# Substitutions in a minibinder against a Lachnospiraceae nuclease-domain protein

The target is the Phage-Barnase-EndoU-ColicinE5/D-RelE like nuclease 4 domain-containing protein from Lachnospiraceae, possibly a single domain of it.

Target sequence: MCKGTKDLSAILDIYENELCGRVFKYKLNGKIDVEIVFYRENLCHLLGLQHIYGKNKKYLGINGYNKIKNGQLKRNNLKKHNKAEYNRIEIKLDHFDGILDMLKSGEFIKFYQYRTKPLSMIVADFIIYHDKSEYILHLFLRRERSGRNQYSPVSFIVKSNNDRSRNQYIAGQEYKKVTSFEIIELDN

Starting binder sequence: SLEDMSISELHDLMFETEDEELRVKALEADGAAHLKKSGMSDEETQAEIDEARREAKYDGNWY

Predicted complex (target, then binder):
């Protein structure tokens, strides 16, 4: 294991400790309310494991989560299974620990997928993003069908600032000013 | 039947469906409809959709 490289169990610990069990509440200009909740079954998709394992449910959703938690699924398993796809998602794994800071300090946009170049293949209502010197973190949010103000985190994307499409998702979009932010702990 | 749907209907389908394959198809149809509305030819529109698929695959985040 290279120095400073976190394995999937360490990433899961971050997810559990920093994101799960909380509601991230935003008020945006235009009287828009956004509430984000992170569920255990969201983790594997945010990491991009569907690109490694396709539709194999043993490695997705809660099943994949439990394999990571139990030590049955590690970065080396991903790499050996599909090295090409692992290389494409590796940046997400390496920057996953930046999500909490993005939630606290990032910027919101109303996302219009048809405005992206190339066109986005992600269906989402909003993006919260965090532009840093070497990379841009994006969390894509989609309104839950039954929720009024509840949004699911449906994709996590990291673009290197050297990527030819680094601004794919944020250029030409509608900025939304955050007028209030709070974190509410869920007691269970 | 996607080709017969309005932009509004495609938008609703993209956000309503729980079928990820259908969601992607509706997304592509919605994108195509927007491009054609802006004056793009059928051939140019298909080229943009093909490029979107390639870029999403490259980034590991198609859908």
């Amino acid at each position: 294991m290279c120095k400073g490289t976190k394995d999937l169990s360490a990433i899961l610990d971050i997810y559990e400790n920093e994101l799960c069990g909380r509601v991230f509440k935003y008020k945006l200009n235009g009287k828009i309310d956004v509430e984000i909740v992170f569920y255990r079954e969201n983790l594997c998709h945010l990491l991009g494991l569907q690109h490694i394992y396709g539709k194999n449910k043993k490695y997705l959703g809660i099943n994949g989560y439990n394999k990571i938690k139990n030590g049955q699924l590690k970065r080396n398993n991903l790499k050996k299974h599909n090295k090409a796809e692992y290389n494409r998602i590796e940046i997400k794994l390496d920057h996953f620990d930046g999500i909490l800071d993005m939630l606290k300090s990032g910027e919101f946009i109303k996302f219009y997928q048809y405005r992206t170049k190339p066109l986005s293949m992600i269906v989402a209502d909003f993006i919260i993003y965090h532009d840093k010197s070497e990379y841009i973190l994006h969390l894509f949010l989609r309104r839950e069908r039954s929720g009024r103000n509840q949004y699911s985190p449906v994709s996590f994307i990291v673009k290197s600032n050297n990527d030819r499409s680094r601004n794919q998702y944020i250029a030409g979009q509608e900025y939304k000013k955050v007028t209030s932010f709070e974190i509410i702990e869920l007691d269970n | 039947s996607l080709e017969d749907m309005s932009i509004s209907e495609l938008h609703d389908l993209m956000f309503e469906t729980e079928d990820e394959e259908l969601r992607v198809k509706a997304l592509e149809a919605d994108g195509a409809a927007h491009l054609k509305k802006s004056g793009m030819s059928d051939e140019e529109t298909q080229a943009e959709i093909d490029e979107a698929r390639r870029e999403a695959k490259y980034d590991g985040n198609w859908y």

All structures and binding outcomes described here were computed by a predictive model rather than measured.

Trial 1. With E16H, Y58R and Y63I in place, predicted binding was weaker than for the parent sequence, here the starting binder. Binder E16 had only grazed target R145, and Y58 target R88 and D163, while the terminal Y63 had rested against target H45. The variant could not be placed reliably on the target, so no substitution could be singled out.

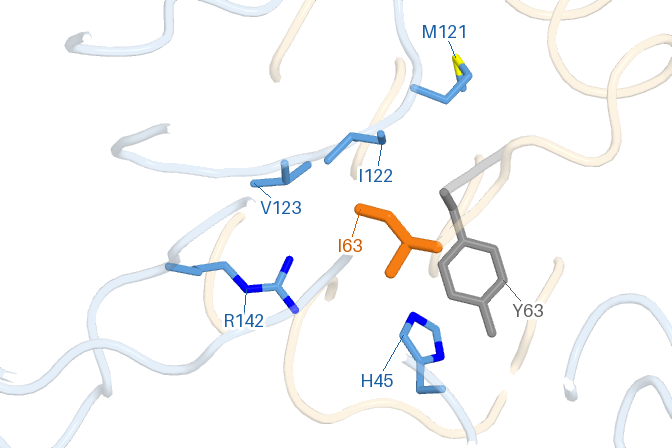
Y63I near target H45, M121, I122, V123 and R142, with the old side chain gray, the new one orange and target residues blue. Only one of the repeated predictions is pictured each time, with dashes for its possible hydrogen bonds; the text follows the consensus of the predictions, so the two can differ.

Trial 2. The R23K, H34Y and E51M variant was set against the parent sequence, and its predicted binding was inferior. In the binder's second helix, R23 had lain against target V123 and R142, and H34 against target Y114; E51, in the third helix, had brushed target P118. Lysine keeps arginine's charge but lacks its flat guanidinium group. With no dependable model of the complex, whether that mattered remained unknown.

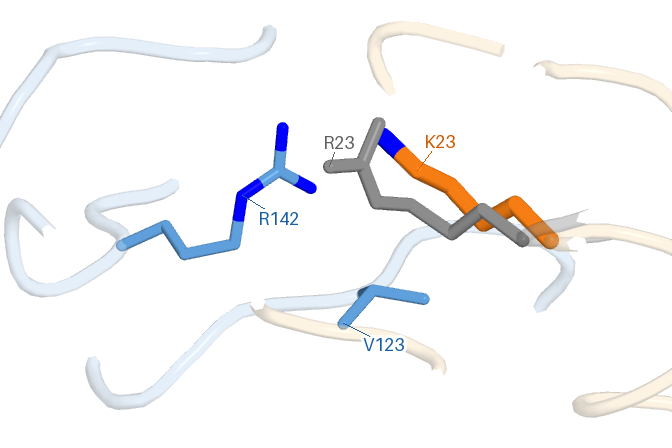
R23K with target V123 and R142, the variant laid onto the earlier design's pose.

Trial 3. Judged against the parent sequence, D30Y and K57R conferred greatly improved predicted binding. Binder D30, in the second helix, had hardly reached target Q113 and Y114, whereas Y30 packed against Y114, plausibly because a broad ring suits an aromatic neighbor. Binder K57 had made a backbone hydrogen bond to target R88, which R57 only grazed. Elsewhere, binder L27 gained contact with target I122, and the backbones of G60 and W62 bonded to target K92 and H51, respectively. Both substitutions were carried forward in the new parent sequence, their shares of the gain unresolved.

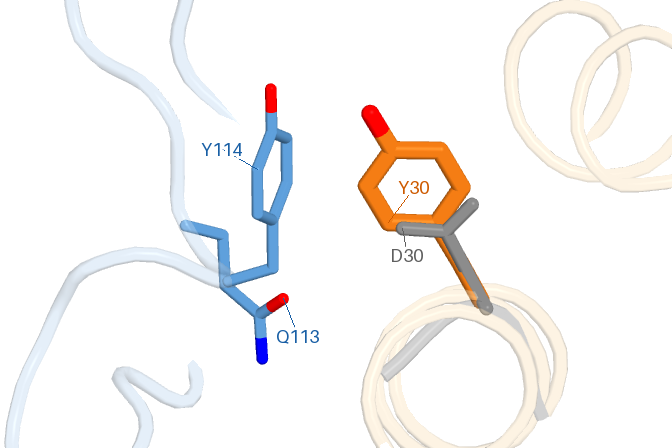
D30Y with target Q113 and Y114.

Trial 4. With E16Q, E20K and A56L in place, binding was predicted to be weaker than for the parent sequence. Binder Q16 kept its contact with target R145 and added a backbone hydrogen bond, but K20 lost a faint contact with target R142, and L56 lost alanine's packing on target M121. The binder shifted, and its third helix gave up the salt bridges from E55 to target R164 and from D59 to target K159. Removing acids near target arginines may also have hurt.

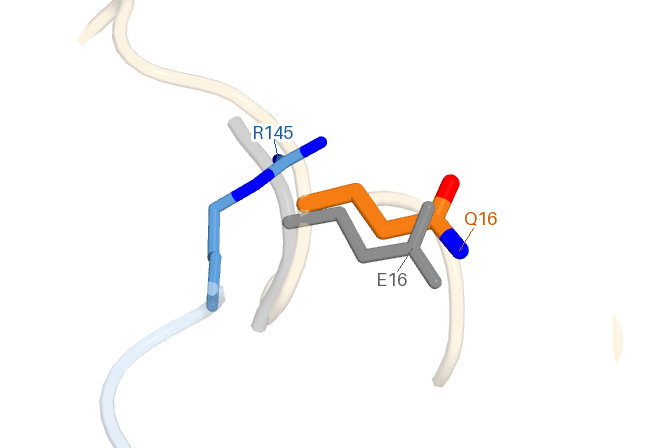
E16Q with target R145.

Trial 5. The R23E and A56L variant was predicted to bind less well than the parent sequence. Binder E23 stayed against target V123 and replaced a like-charge pairing with a salt bridge to target R142, while L56 still met target M121. However, the salt bridges from binder E21 to target K55 and from E55 to target R164 disappeared. A56L had now twice accompanied the loss of the R164 bridge, suggesting that leucine fitted poorly there, though it was never tested alone.

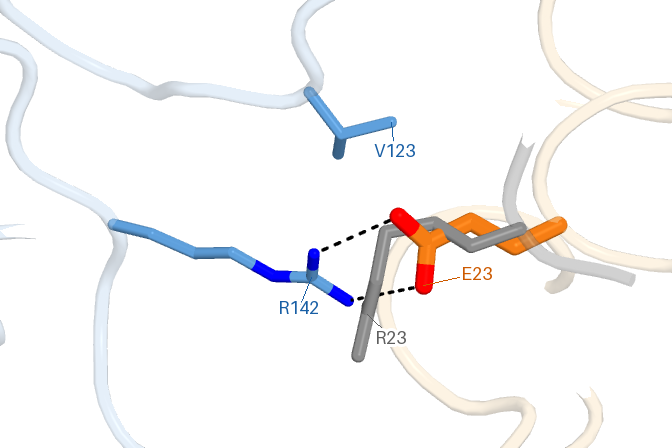
R23E with target V123 and R142.

Trial 6. Relative to the parent sequence, E28M, S38A and Y63F conferred improved predicted binding. In the second helix, binder E28 had touched target M121, and M28 reached target L119 as well; a flexible nonpolar chain probably suited these greasy residues better than an acid. Position 38 made no lasting contact before or after. Binder F63 kept a backbone hydrogen bond to target H45 but lost one to Q50, and binder R53 and W62 newly packed against M121. All three substitutions entered the parent sequence together.

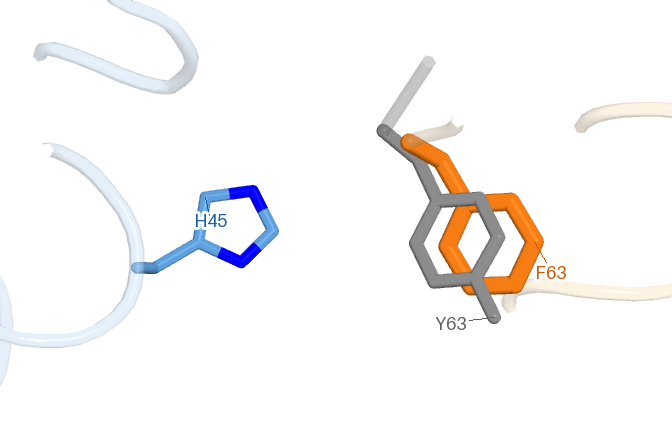
Y63F with target H45.

Trial 7. With H34R and F63L in place, predicted binding was much weaker than for the parent sequence. Binder H34 had packed against target Y114, and the backbone of F63 had bonded to target H45. Both substitutions removed a ring, but the variant's placement was too uncertain to show which mattered.

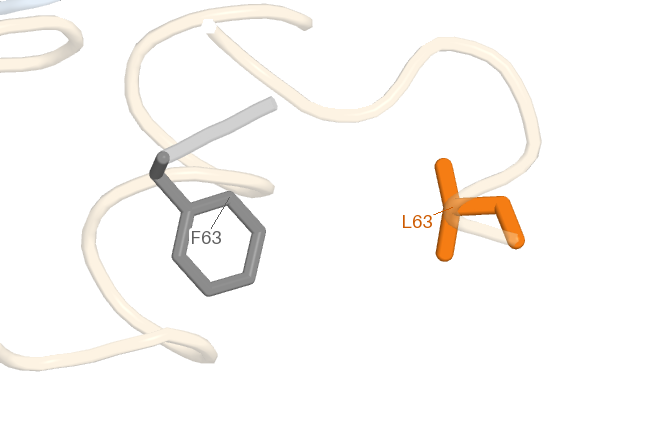
F63L, the variant laid onto the earlier design's pose, with no target residue close enough to be drawn.

Trial 8. The M28E and R57K variant, which restored two starting residues, proved inferior to the parent sequence in predicted binding. Binder E28 held target M121 but lost L119, and binder R53 also left M121. R57 had by now formed a backbone hydrogen bond to target R88, which K57 merely brushed. The result was consistent with a preference for nonpolar packing at 28, although the change at 57 could have contributed.

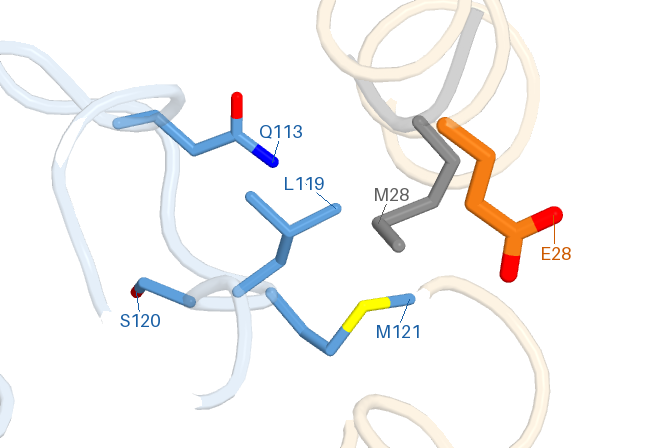
M28E with target Q113, L119, S120 and M121.

Trial 9. Judged against the parent sequence, Y30F and L35Y conferred sharply diminished predicted binding. Binder F30 still packed on target Y114. Binder L35, in the second helix, had sat against target L119, but Y35 only skimmed Y114, T116 and L119. Binder L27, M28 and R53 also lost contacts with target I122, L119 and M121, respectively. The larger ring at 35 may have unsettled this packing, though the missing hydroxyl at 30 could not be excluded.

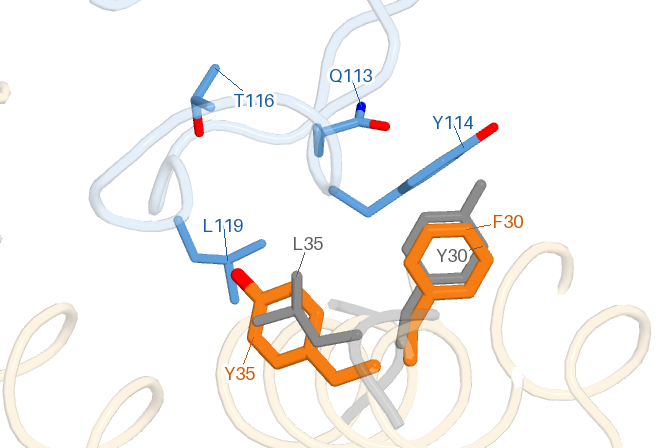
L35Y and Y30F with target Q113, Y114, T116 and L119.

Trial 10. With M28F and A52F in place, binding was predicted to be far weaker than for the parent sequence. Binder M28 and A52 had both touched target L119, from the second and third helices, and M28 had also met M121. No trustworthy complex emerged. Two rigid rings may have crowded a space that methionine and alanine already filled.

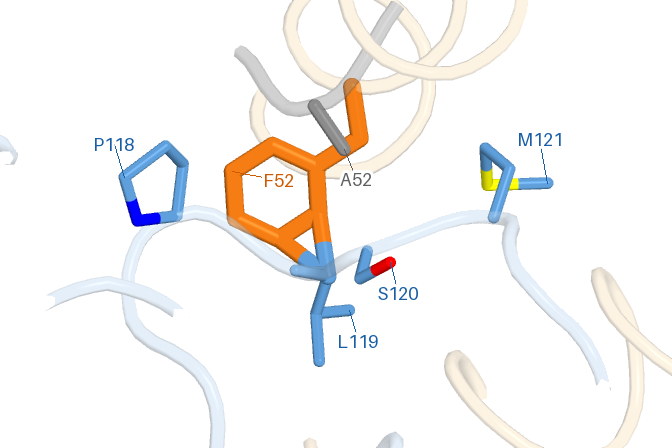
A52F with target P118, L119, S120 and M121.

Trial 11. The E21Q, E51F and N61Y variant was indistinguishable from the parent sequence in predicted binding. Neutral Q21 lost the binder's salt bridge to target K55, while F51 and Y61 preserved packing on target P118 and I157, respectively. Binder Y58 gained contact with target R164, and W62 left target M121. These positions were either tolerant or had offsetting effects, and the parent sequence was kept.

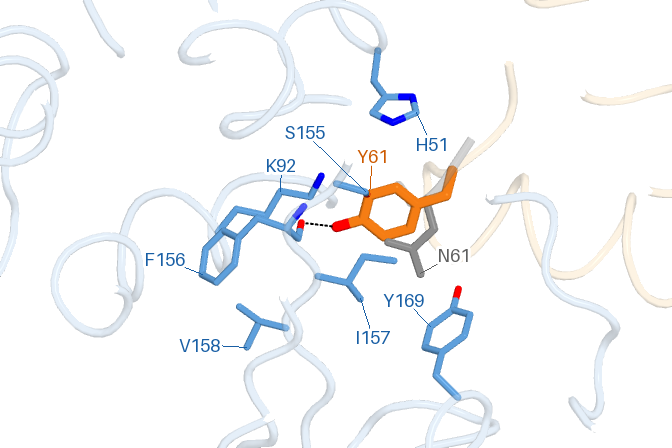
N61Y with nearby target residues, including H51, K92, I157 and Y169.

Trial 12. Compared with the parent sequence, R23Q and L35W greatly reduced predicted binding. Binder Q23 kept target V123 but lost R142. W35 retained target L119, packed on Y114 and hydrogen-bonded to its backbone, yet the binder moved: M14 left target V123, E21 lost its bridge to target K55, and L27 traded target Q113 for L119. The bulky indole may have won its contacts by displacing the rest of the interface.

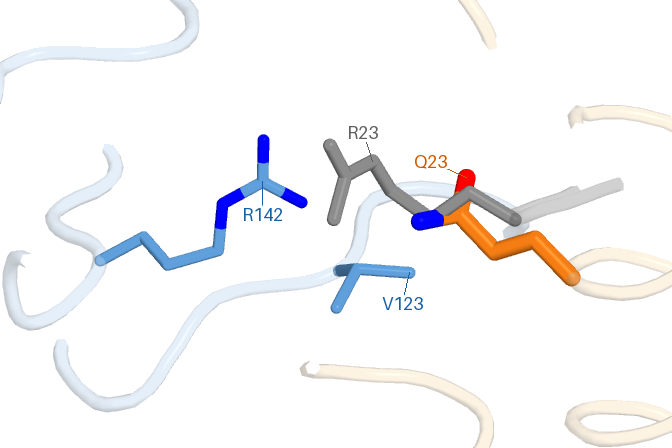
R23Q with target V123 and R142.

Trial 13. With R23K and L27M in place, predicted binding was much weaker than for the parent sequence. Binder K23 kept arginine's partners, target V123 and R142. M27, in the second helix, kept leucine's contacts with target Q113, M121, I122 and V123, and added S120. Yet binder M14 left V123, M28 left M121, and E18 lost its salt bridge to target R145. The local contacts did not explain so large a drop; these more distant losses may have contributed.

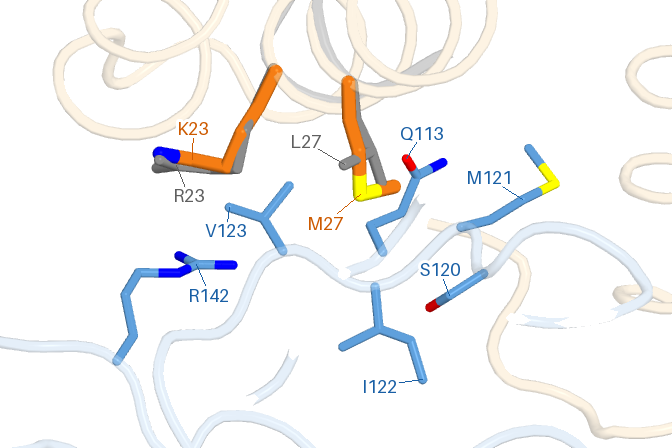
L27M and R23K with target Q113, S120, M121, I122, V123 and R142.

Trial 14. The L27R and R57E variant was far inferior to the parent sequence in predicted binding. Binder L27 had nestled against target M121, I122 and V123, and the backbone of R57 had bonded to target R88. The variant had no credible bound arrangement. Placing a charge on that nonpolar patch was a likely cost, though the charge reversal at 57 came with it.

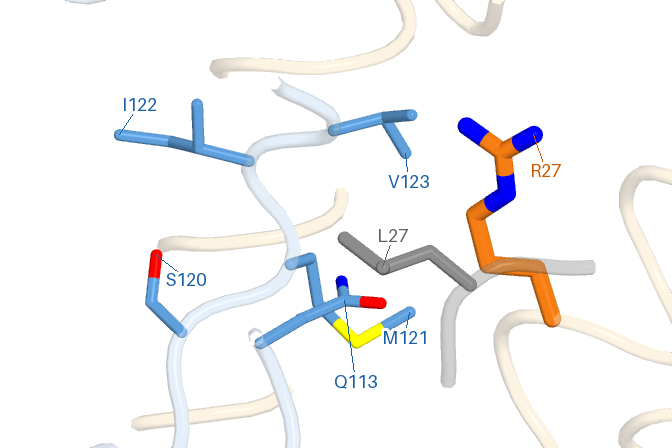
L27R with target Q113, S120, M121, I122 and V123.

Trial 15. Judged against the parent sequence, L35F and D59E conferred greatly diminished predicted binding. Binder F35 still touched target L119. At the end of the third helix, binder D59 had bridged to target K159, despite lying near target D163. The longer E59 instead hydrogen-bonded to target S120, Y169 and the M121 backbone, while binder R53 left M121. These neutral partners may have compensated the charge less well than lysine, and the ring at 35 may have added a cost.

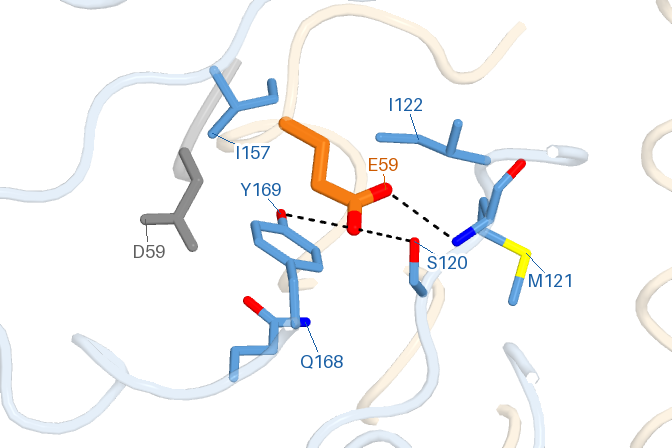
D59E with target residues including S120, M121, I122 and Y169, the old binder laid onto the new pose.

Trial 16. With L27I, A56K and F63A in place, binding was predicted to be far weaker than for the parent sequence. Binder L27 and A56 had both packed on target M121, and F63 had bonded through its backbone to target H45. The binder's position could not be established. Isoleucine's different branching, a long charged chain beside M121 and the lost terminal ring were all possible causes.

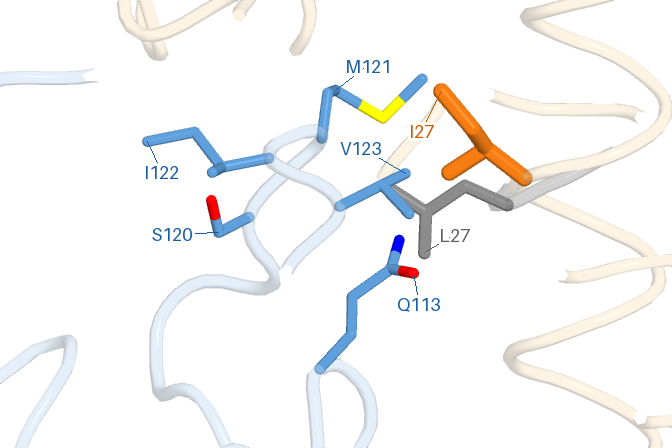
L27I with target Q113, S120, M121, I122 and V123.

Trial 17. The L27K and A52G variant fell far below the parent sequence in predicted binding, and no reliable complex was obtained. Lysine put a charge where binder L27 had met target M121, I122 and V123. Glycine removed the methyl group that binder A52 had set against target L119, and it also tends to destabilize helices. Either could have accounted for the loss.

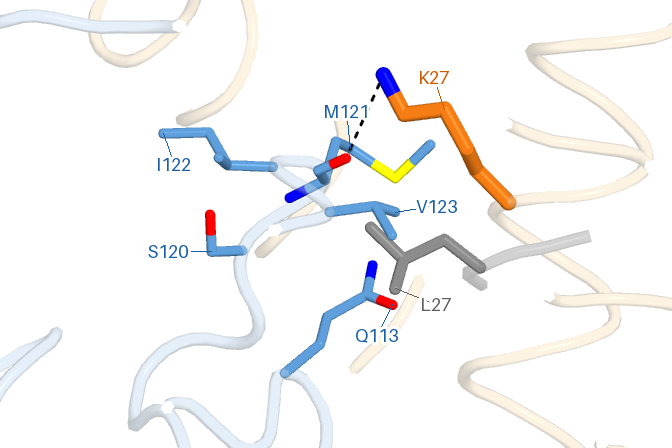
L27K with target Q113, S120, M121, I122 and V123.

The best design overall came from trial 6 and carried E28M, D30Y, S38A, K57R and Y63F. It was predicted to bind far better than the starting binder, with a confidently modelled interface.

Final binder sequence: SLEDMSISELHDLMFETEDEELRVKALMAYGAAHLKKAGMSDEETQAEIDEARREARYDGNWF

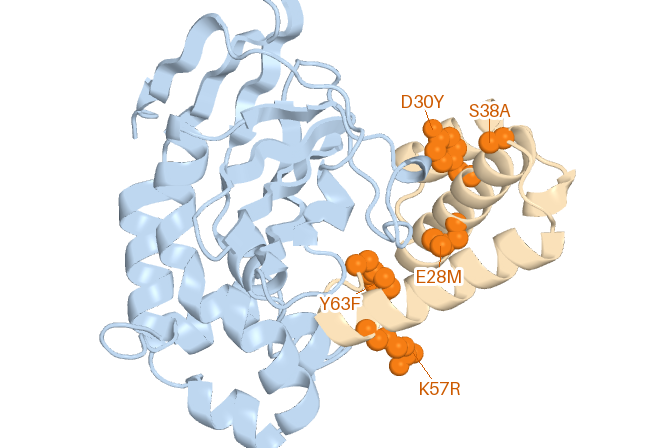
The final complex, with the target pale blue, the binder pale orange and side chains that differ from the start as orange spheres.

The predictions favor a binder that fits nonpolar side chains closely around the target loop from P118 to V123. Binder M14 and F15 covered V123, L27 spanned M121 to V123, and M28, L35, A52 and A56 gathered around L119 and M121. Beside them, binder Y30 and H34 set rings against target Y114. The favored pattern is leucine at 27 and 35, methionine at 28, alanine at 52 and 56, and tyrosine at 30, although each preference is inferred from combined substitutions.

Around this core, the predictions favor acids facing the target's basic residues: binder E18 with R145, E48 with K117, E55 with R164 and D59 with K159. The E21 bridge to target K55 seemed more dispensable. The binder's tail added backbone hydrogen bonds to target H51 and H45, with an aromatic residue favored at 63. The changes to avoid, on these predictions, are charge or altered shape at 27, aromatic bulk at 35 and larger residues at 52 and 56. Every variant that replaced binder R23 or H34 also fared worse, even though R23 sat beside the like-charged target R142.